The target is ribosomal RNA small subunit methyltransferase G from Pseudomonadota.

Target sequence: MGENLNLSKSEKALLKKGVIALGLSHSNEEIEQQSKYLELLLEANKNINLTGITQPKEAVIKHTLDSLSASKAIEGSKIIDIGSGGGTPGIPLAIANPDKHFYLIDSVLKKTNFLDEATKALGLKNTTVICQRGERINNISADTVVSRAFGSLNYLIDASKKMVTKNGLFLAMKGKIKHEEINELMKDFSVLQIQEIKVPYLEATRHFVFIKRK

Starting nanobody (VHH), numbered sequentially along the chain: QLQLQESGPGLVKPSETLSLTCTVSGGSISTEYTNWGWIRQPPGKGLEWIGHIIYGGYTNYNPSLENRVTISVDTSKNQFSLKLSSVTAADTAVYYCARLRYSPKRGLYIDYRGQGTLVTVSS

All structures and binding outcomes described here are computational estimates, and none has been measured.

The first candidate carries Y102I in CDR3. The binder's Tyr102 lies against target Leu192, Gln193 and Phe210, and hydrogen-bonds to Glu75, Lys212 and, through its backbone, Gln193. Taken on its own, Y102I is predicted to disfavor binding strongly, so the starting design remains the incumbent. No reliable binding mode emerges, possibly because a short, branched side chain cannot cover the surface that the ring spans.

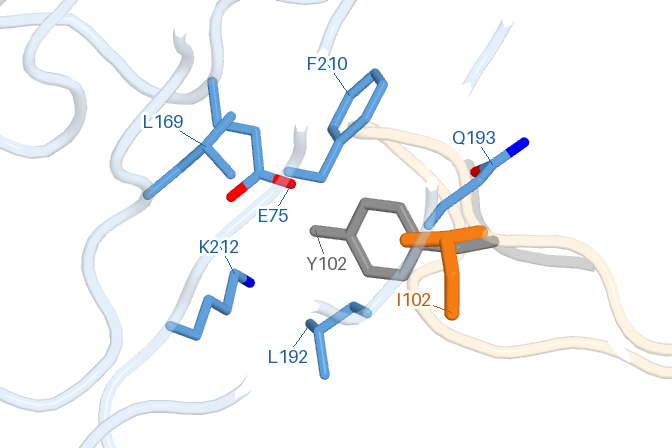
Y102I, with the old side chain in gray, the new one in orange and target residues, including Glu75, Leu192, Phe210 and Lys212, in blue. Here and below, any dashes link polar atoms that lie close in one sampled model; the text goes by what most predictions agree on, which may be fewer bonds.

The second candidate combines I54E and G56H in CDR2, where Ile54 rests on target Val191 and Gly56 grazes target His179. With both in place, the binder is expected to bind far less well, and the incumbent stands. The model cannot place this variant with confidence. A carboxylate beside a hydrophobic residue, added bulk at position 56, or both may be responsible.

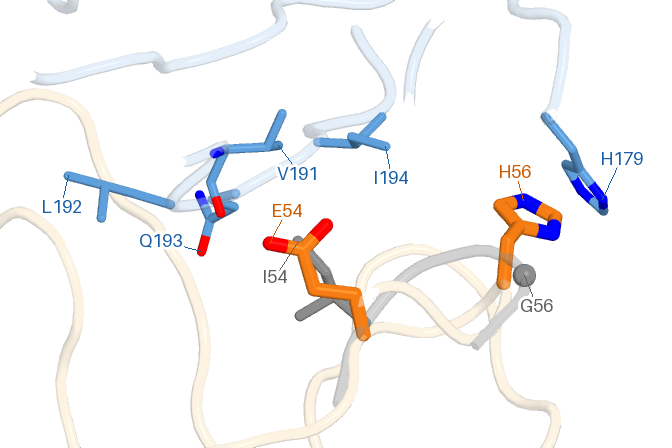
I54E and G56H laid onto the incumbent's pose, near target His179, Val191 and Ile194.

The third candidate pairs I54R with Y55V. Binder Ile54 contacts target Val191, while Tyr55 contacts target Ile177, His179, Ile182 and Ile194 and hydrogen-bonds to the Ile177 backbone. The pair is expected to weaken the complex greatly and is dropped. No dependable pose results, but both the added charge and the missing ring could be costly on this largely nonpolar patch.

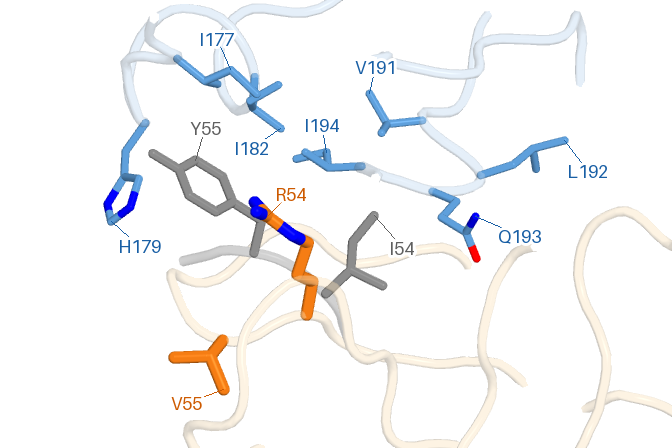
I54R and Y55V superimposed on the incumbent's pose, with target Ile177, Ile182, Val191 and Ile194.

The fourth candidate introduces I54V, at the contact with target Val191, and Y102W, replacing the tyrosine that bridges target Glu75 and Lys212. The predicted consequence is strengthened binding, and this design becomes the incumbent. Val54 lies against target Gln193 and Ile194. Trp102 gives up the hydroxyl's hydrogen bonds but contacts target Leu169, Leu192, Gln193, Phe210 and Lys212, keeping the backbone bond to Gln193. Binder Asn35 switches its hydrogen bond from target Leu192 to Gln193, and Tyr55 leaves target Ile177. The broader indole may suit this surface, although neither substitution can be credited alone.

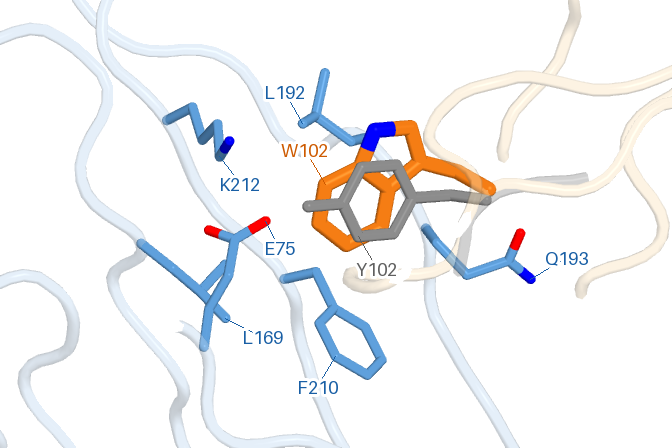
Y102W among target Leu169, Leu192, Gln193, Phe210 and Lys212.

The fifth candidate carries Y33S in CDR1, removing a ring that touches target Ile177, Ile194 and His207. The computed verdict is a gain, and Ser33 is carried forward. The serine hydrogen-bonds to target Gln195 and the Glu196 backbone, and its own backbone bonds to Gln193. Binder Glu32 now reaches target Glu196 and His207, and the Gly56 backbone bonds to target His179, although Tyr55 loses that histidine and Trp102 loses target Leu169. A small polar residue probably lets the loop settle closer to the target strand.

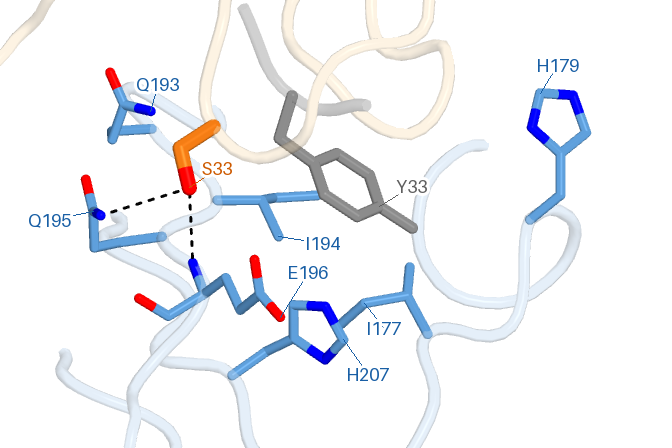
Y33S beside target Gln193, Ile194, Gln195, Glu196 and His207.

The sixth candidate combines E32F and W102F. Binder Glu32 hydrogen-bonds to target His207 and lies against the like-charged Glu196, while Trp102 covers target Leu192, Gln193, Phe210 and Lys212. Taken together, the substitutions are predicted to disfavor binding strongly, and neither is kept. Phe32 touches both of the glutamate's partners but lacks its hydrogen bond, and Phe102 no longer reaches target Lys212. These losses may outweigh any relief of charge repulsion.

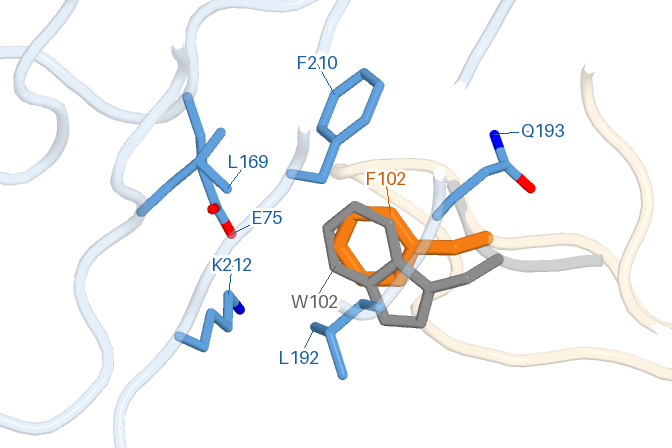
W102F with target Leu192, Gln193, Phe210 and Lys212.

The seventh candidate alters CDR3 with W102V and P104I. Trp102 spans the target patch around Leu192 and Phe210, and Pro104 sits against target Ala73, Glu75 and Phe210. With these in place, modelled binding is much poorer, and the incumbent is retained. No trustworthy pose is found. Losing the aromatic ring is a likely cause, as with Y102I, and replacing proline may also loosen the loop.

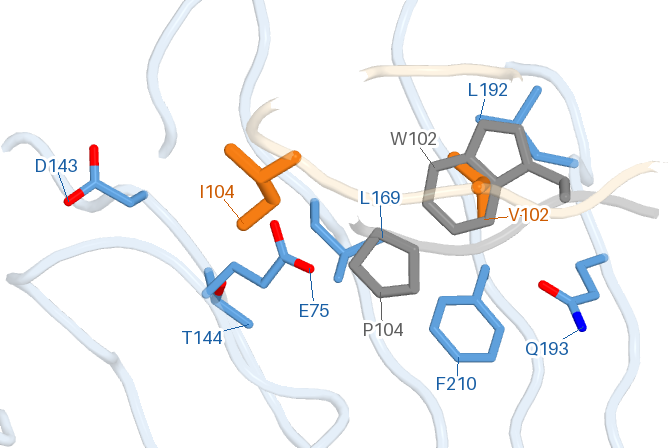
W102V and P104I near target Glu75, Leu169, Leu192 and Phe210.

The eighth candidate carries Y58Q in CDR2. Tyr58 contacts target Ile182, Leu185, Ser190 and Val191 and hydrogen-bonds to the Phe189 backbone. The substitution is expected to weaken the complex and is set aside. Gln58 bonds to the backbones of both target Phe189 and Val191 but loses Ile182 and Leu185, and binder Glu32 also loses its contacts. The added hydrogen bonding apparently does not repay the ring's hydrophobic packing.

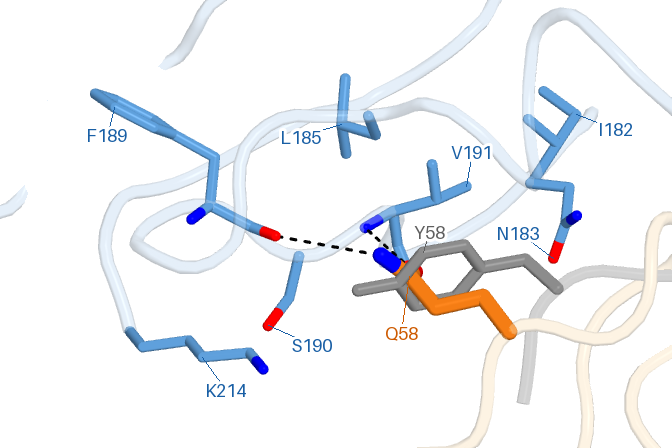
Y58Q with target Ile182, Leu185, Phe189, Ser190 and Val191.

The ninth candidate makes W102F alone, shrinking the ring system that meets target Leu192, Gln193, Phe210 and Lys212. The predicted consequence is weakened binding, so tryptophan stays. Phe102 trades target Lys212 for Leu169, and binder Ser33 exchanges its bonds to target Gln193 and Gln195 for a backbone bond with Ile194. The indole's reach seems useful. Because the penalty is smaller than in the sixth candidate, E32F probably carries a cost of its own there.

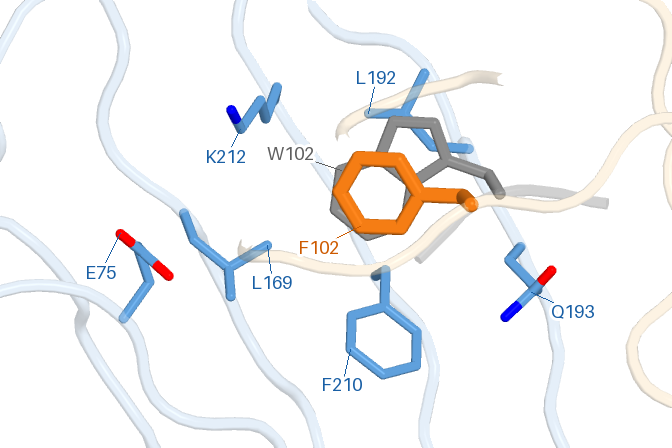
W102F amid target Leu169, Leu192, Phe210 and Lys212.

The tenth candidate joins Y55L and Y58D. Tyr55 now rests on target Ile194, and Tyr58 occupies the target surface around Ile182, Leu185 and Val191. The computed verdict is a large loss, leaving the incumbent unchanged. The binder's position becomes uncertain. Removing two rings while bringing a charge to a hydrophobic patch plausibly undermines CDR2, but the two effects cannot be separated.

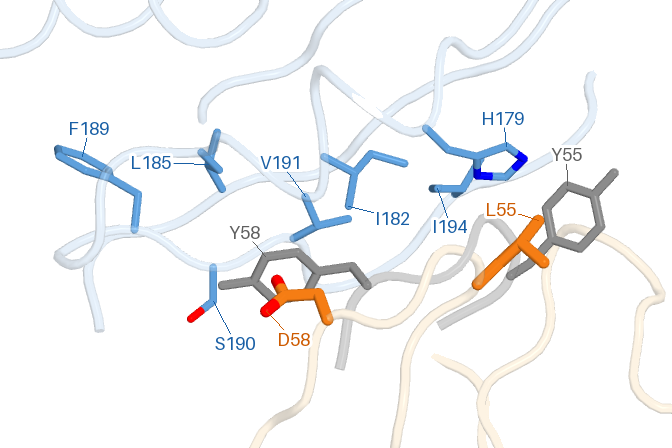
Y55L and Y58D near target Ile182, Leu185, Val191 and Ile194.

The eleventh candidate carries E32Q and P104V. Glu32 contacts target Glu196 and His207, and Pro104 contacts target Ala73, Glu75 and Phe210. As a pair, the substitutions are predicted to disfavor binding and are not adopted. Both new residues keep the same partners, and Gln32 removes the like-charge pairing, so the contacts do not explain the result. Loss of proline's rigidity is one possibility.

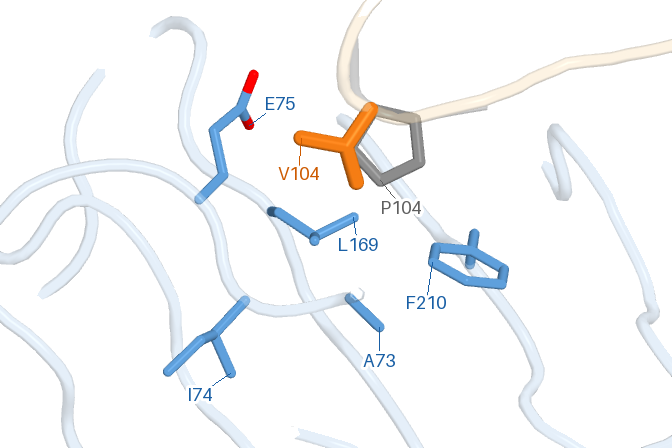
P104V beside target Ala73, Glu75 and Phe210.

The twelfth candidate makes W102V alone, taking the indole away from target Leu192, Gln193, Phe210 and Lys212. With valine in place, the binder is expected to bind far worse, and Trp102 is retained. No convincing complex emerges even with binder Pro104 intact, which supports the inference that position 102 needs a broad aromatic face.

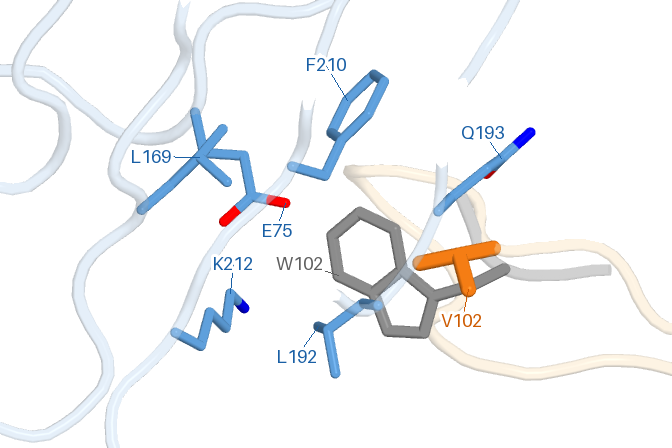
W102V with target Leu192, Gln193, Phe210 and Lys212.

The thirteenth candidate combines E32D in CDR1 with R101Y in CDR3. Glu32 lies against target Glu196 and bonds to His207, whereas Arg101 only brushes target Gln193 and Gln195. The pair is expected to strengthen the complex, making this the new incumbent. Asp32 keeps the hydrogen bond and adds packing against target His207, while remaining near Glu196. Tyr101 makes only glancing contact with target Gln193, and Ser33 loses its bond to target Gln195. The shorter acid may fit more snugly, but these small changes do not establish which substitution helps.

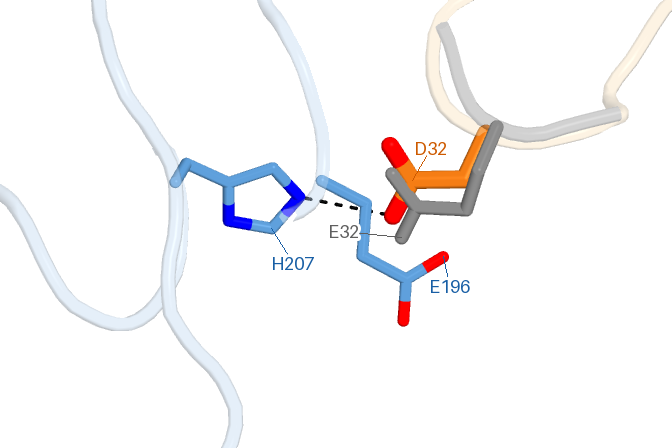
E32D beside target Glu196 and His207.

The fourteenth candidate introduces S33L and G56I. Ser33 hydrogen-bonds to target Gln193 and Glu196 and touches Gln195, while the Gly56 backbone bonds to target His179. The predicted consequence is greatly weakened binding, and both are discarded. Leu33 touches only target Ile194, Ile56 has no persistent partner, and Asp32 loses its contact with target Glu196 and its bond to His207. Bulk at either site may prevent the close approach that these hydrogen bonds require.

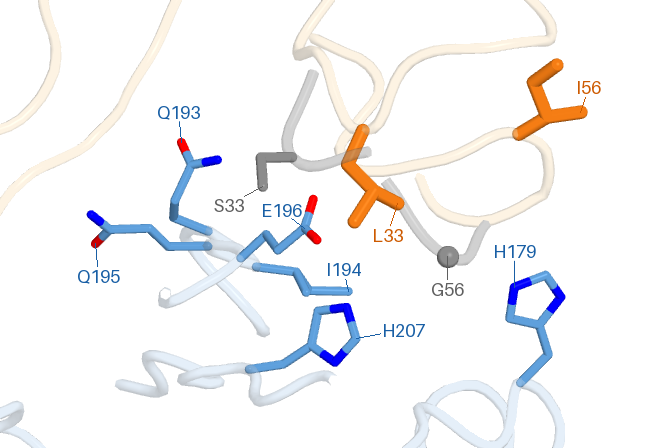
S33L and G56I with target His179, Gln193, Ile194, Glu196 and His207.

The fifteenth candidate pairs the reversion S33Y with Y101H. Ser33 lies along target Gln193, Gln195 and Glu196, and Tyr101 scarcely reaches target Gln193. The computed verdict is a large loss, and the incumbent holds. His101 gains packing and a hydrogen bond with target Gln193. Tyr33 rests on target Glu196 and His207 without the serine's hydrogen bonds, while binder Asp32 loses its packing on the former and its bond to the latter. The ring probably displaces its neighbor, consistent with the earlier preference for serine, although His101 may contribute.

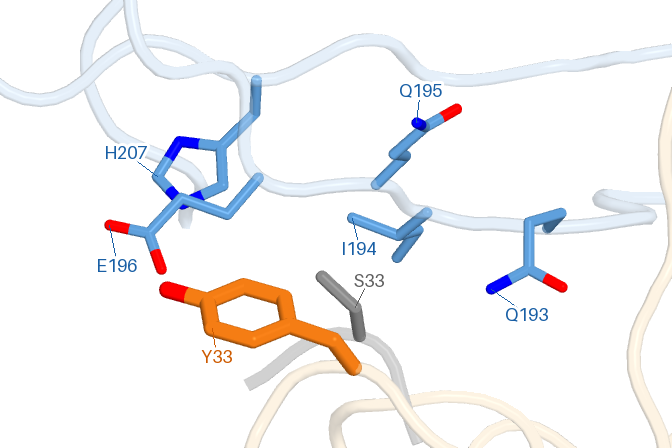
S33Y near target Gln193, Gln195, Glu196 and His207.

The best design overall is the thirteenth candidate, which carries E32D, Y33S, I54V, R101Y and Y102W. It is predicted to bind far better than the starting nanobody, and its interface is modelled with confidence.

Final sequence: QLQLQESGPGLVKPSETLSLTCTVSGGSISTDSTNWGWIRQPPGKGLEWIGHIVYGGYTNYNPSLENRVTISVDTSKNQFSLKLSSVTAADTAVYYCARLYWSPKRGLYIDYRGQGTLVTVSS

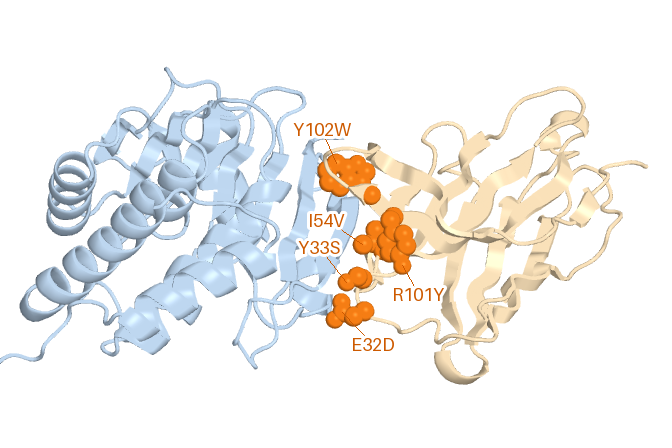
The final complex, with the target in pale blue, the binder in pale orange and side chains that differ from the start as orange spheres.

The predictions favor a binder that follows the target strand from Phe189 to Glu196 with hydrogen bonds and flanks it with aromatic rings. Binder position 102 prefers a large aromatic, with tryptophan covering target Leu192, Phe210 and Lys212, and position 58 prefers tyrosine against target Ile182 and Leu185. Position 33 does best with a small polar serine, while binder Asn35 and Asn60 add bonds to target Gln193 and Val191. On the less direct evidence of paired substitutions, the models also favor aspartate at 32 beside target His207, a small hydrophobe at 54, tyrosine at 55, glycine at 56 and proline at 104, with Tyr101 remaining peripheral. They disfavor branched aliphatic residues at 102, bulk at 33 and loss of the ring at 58, and probably also charges at 54 or 58, where the binder faces nonpolar target side chains.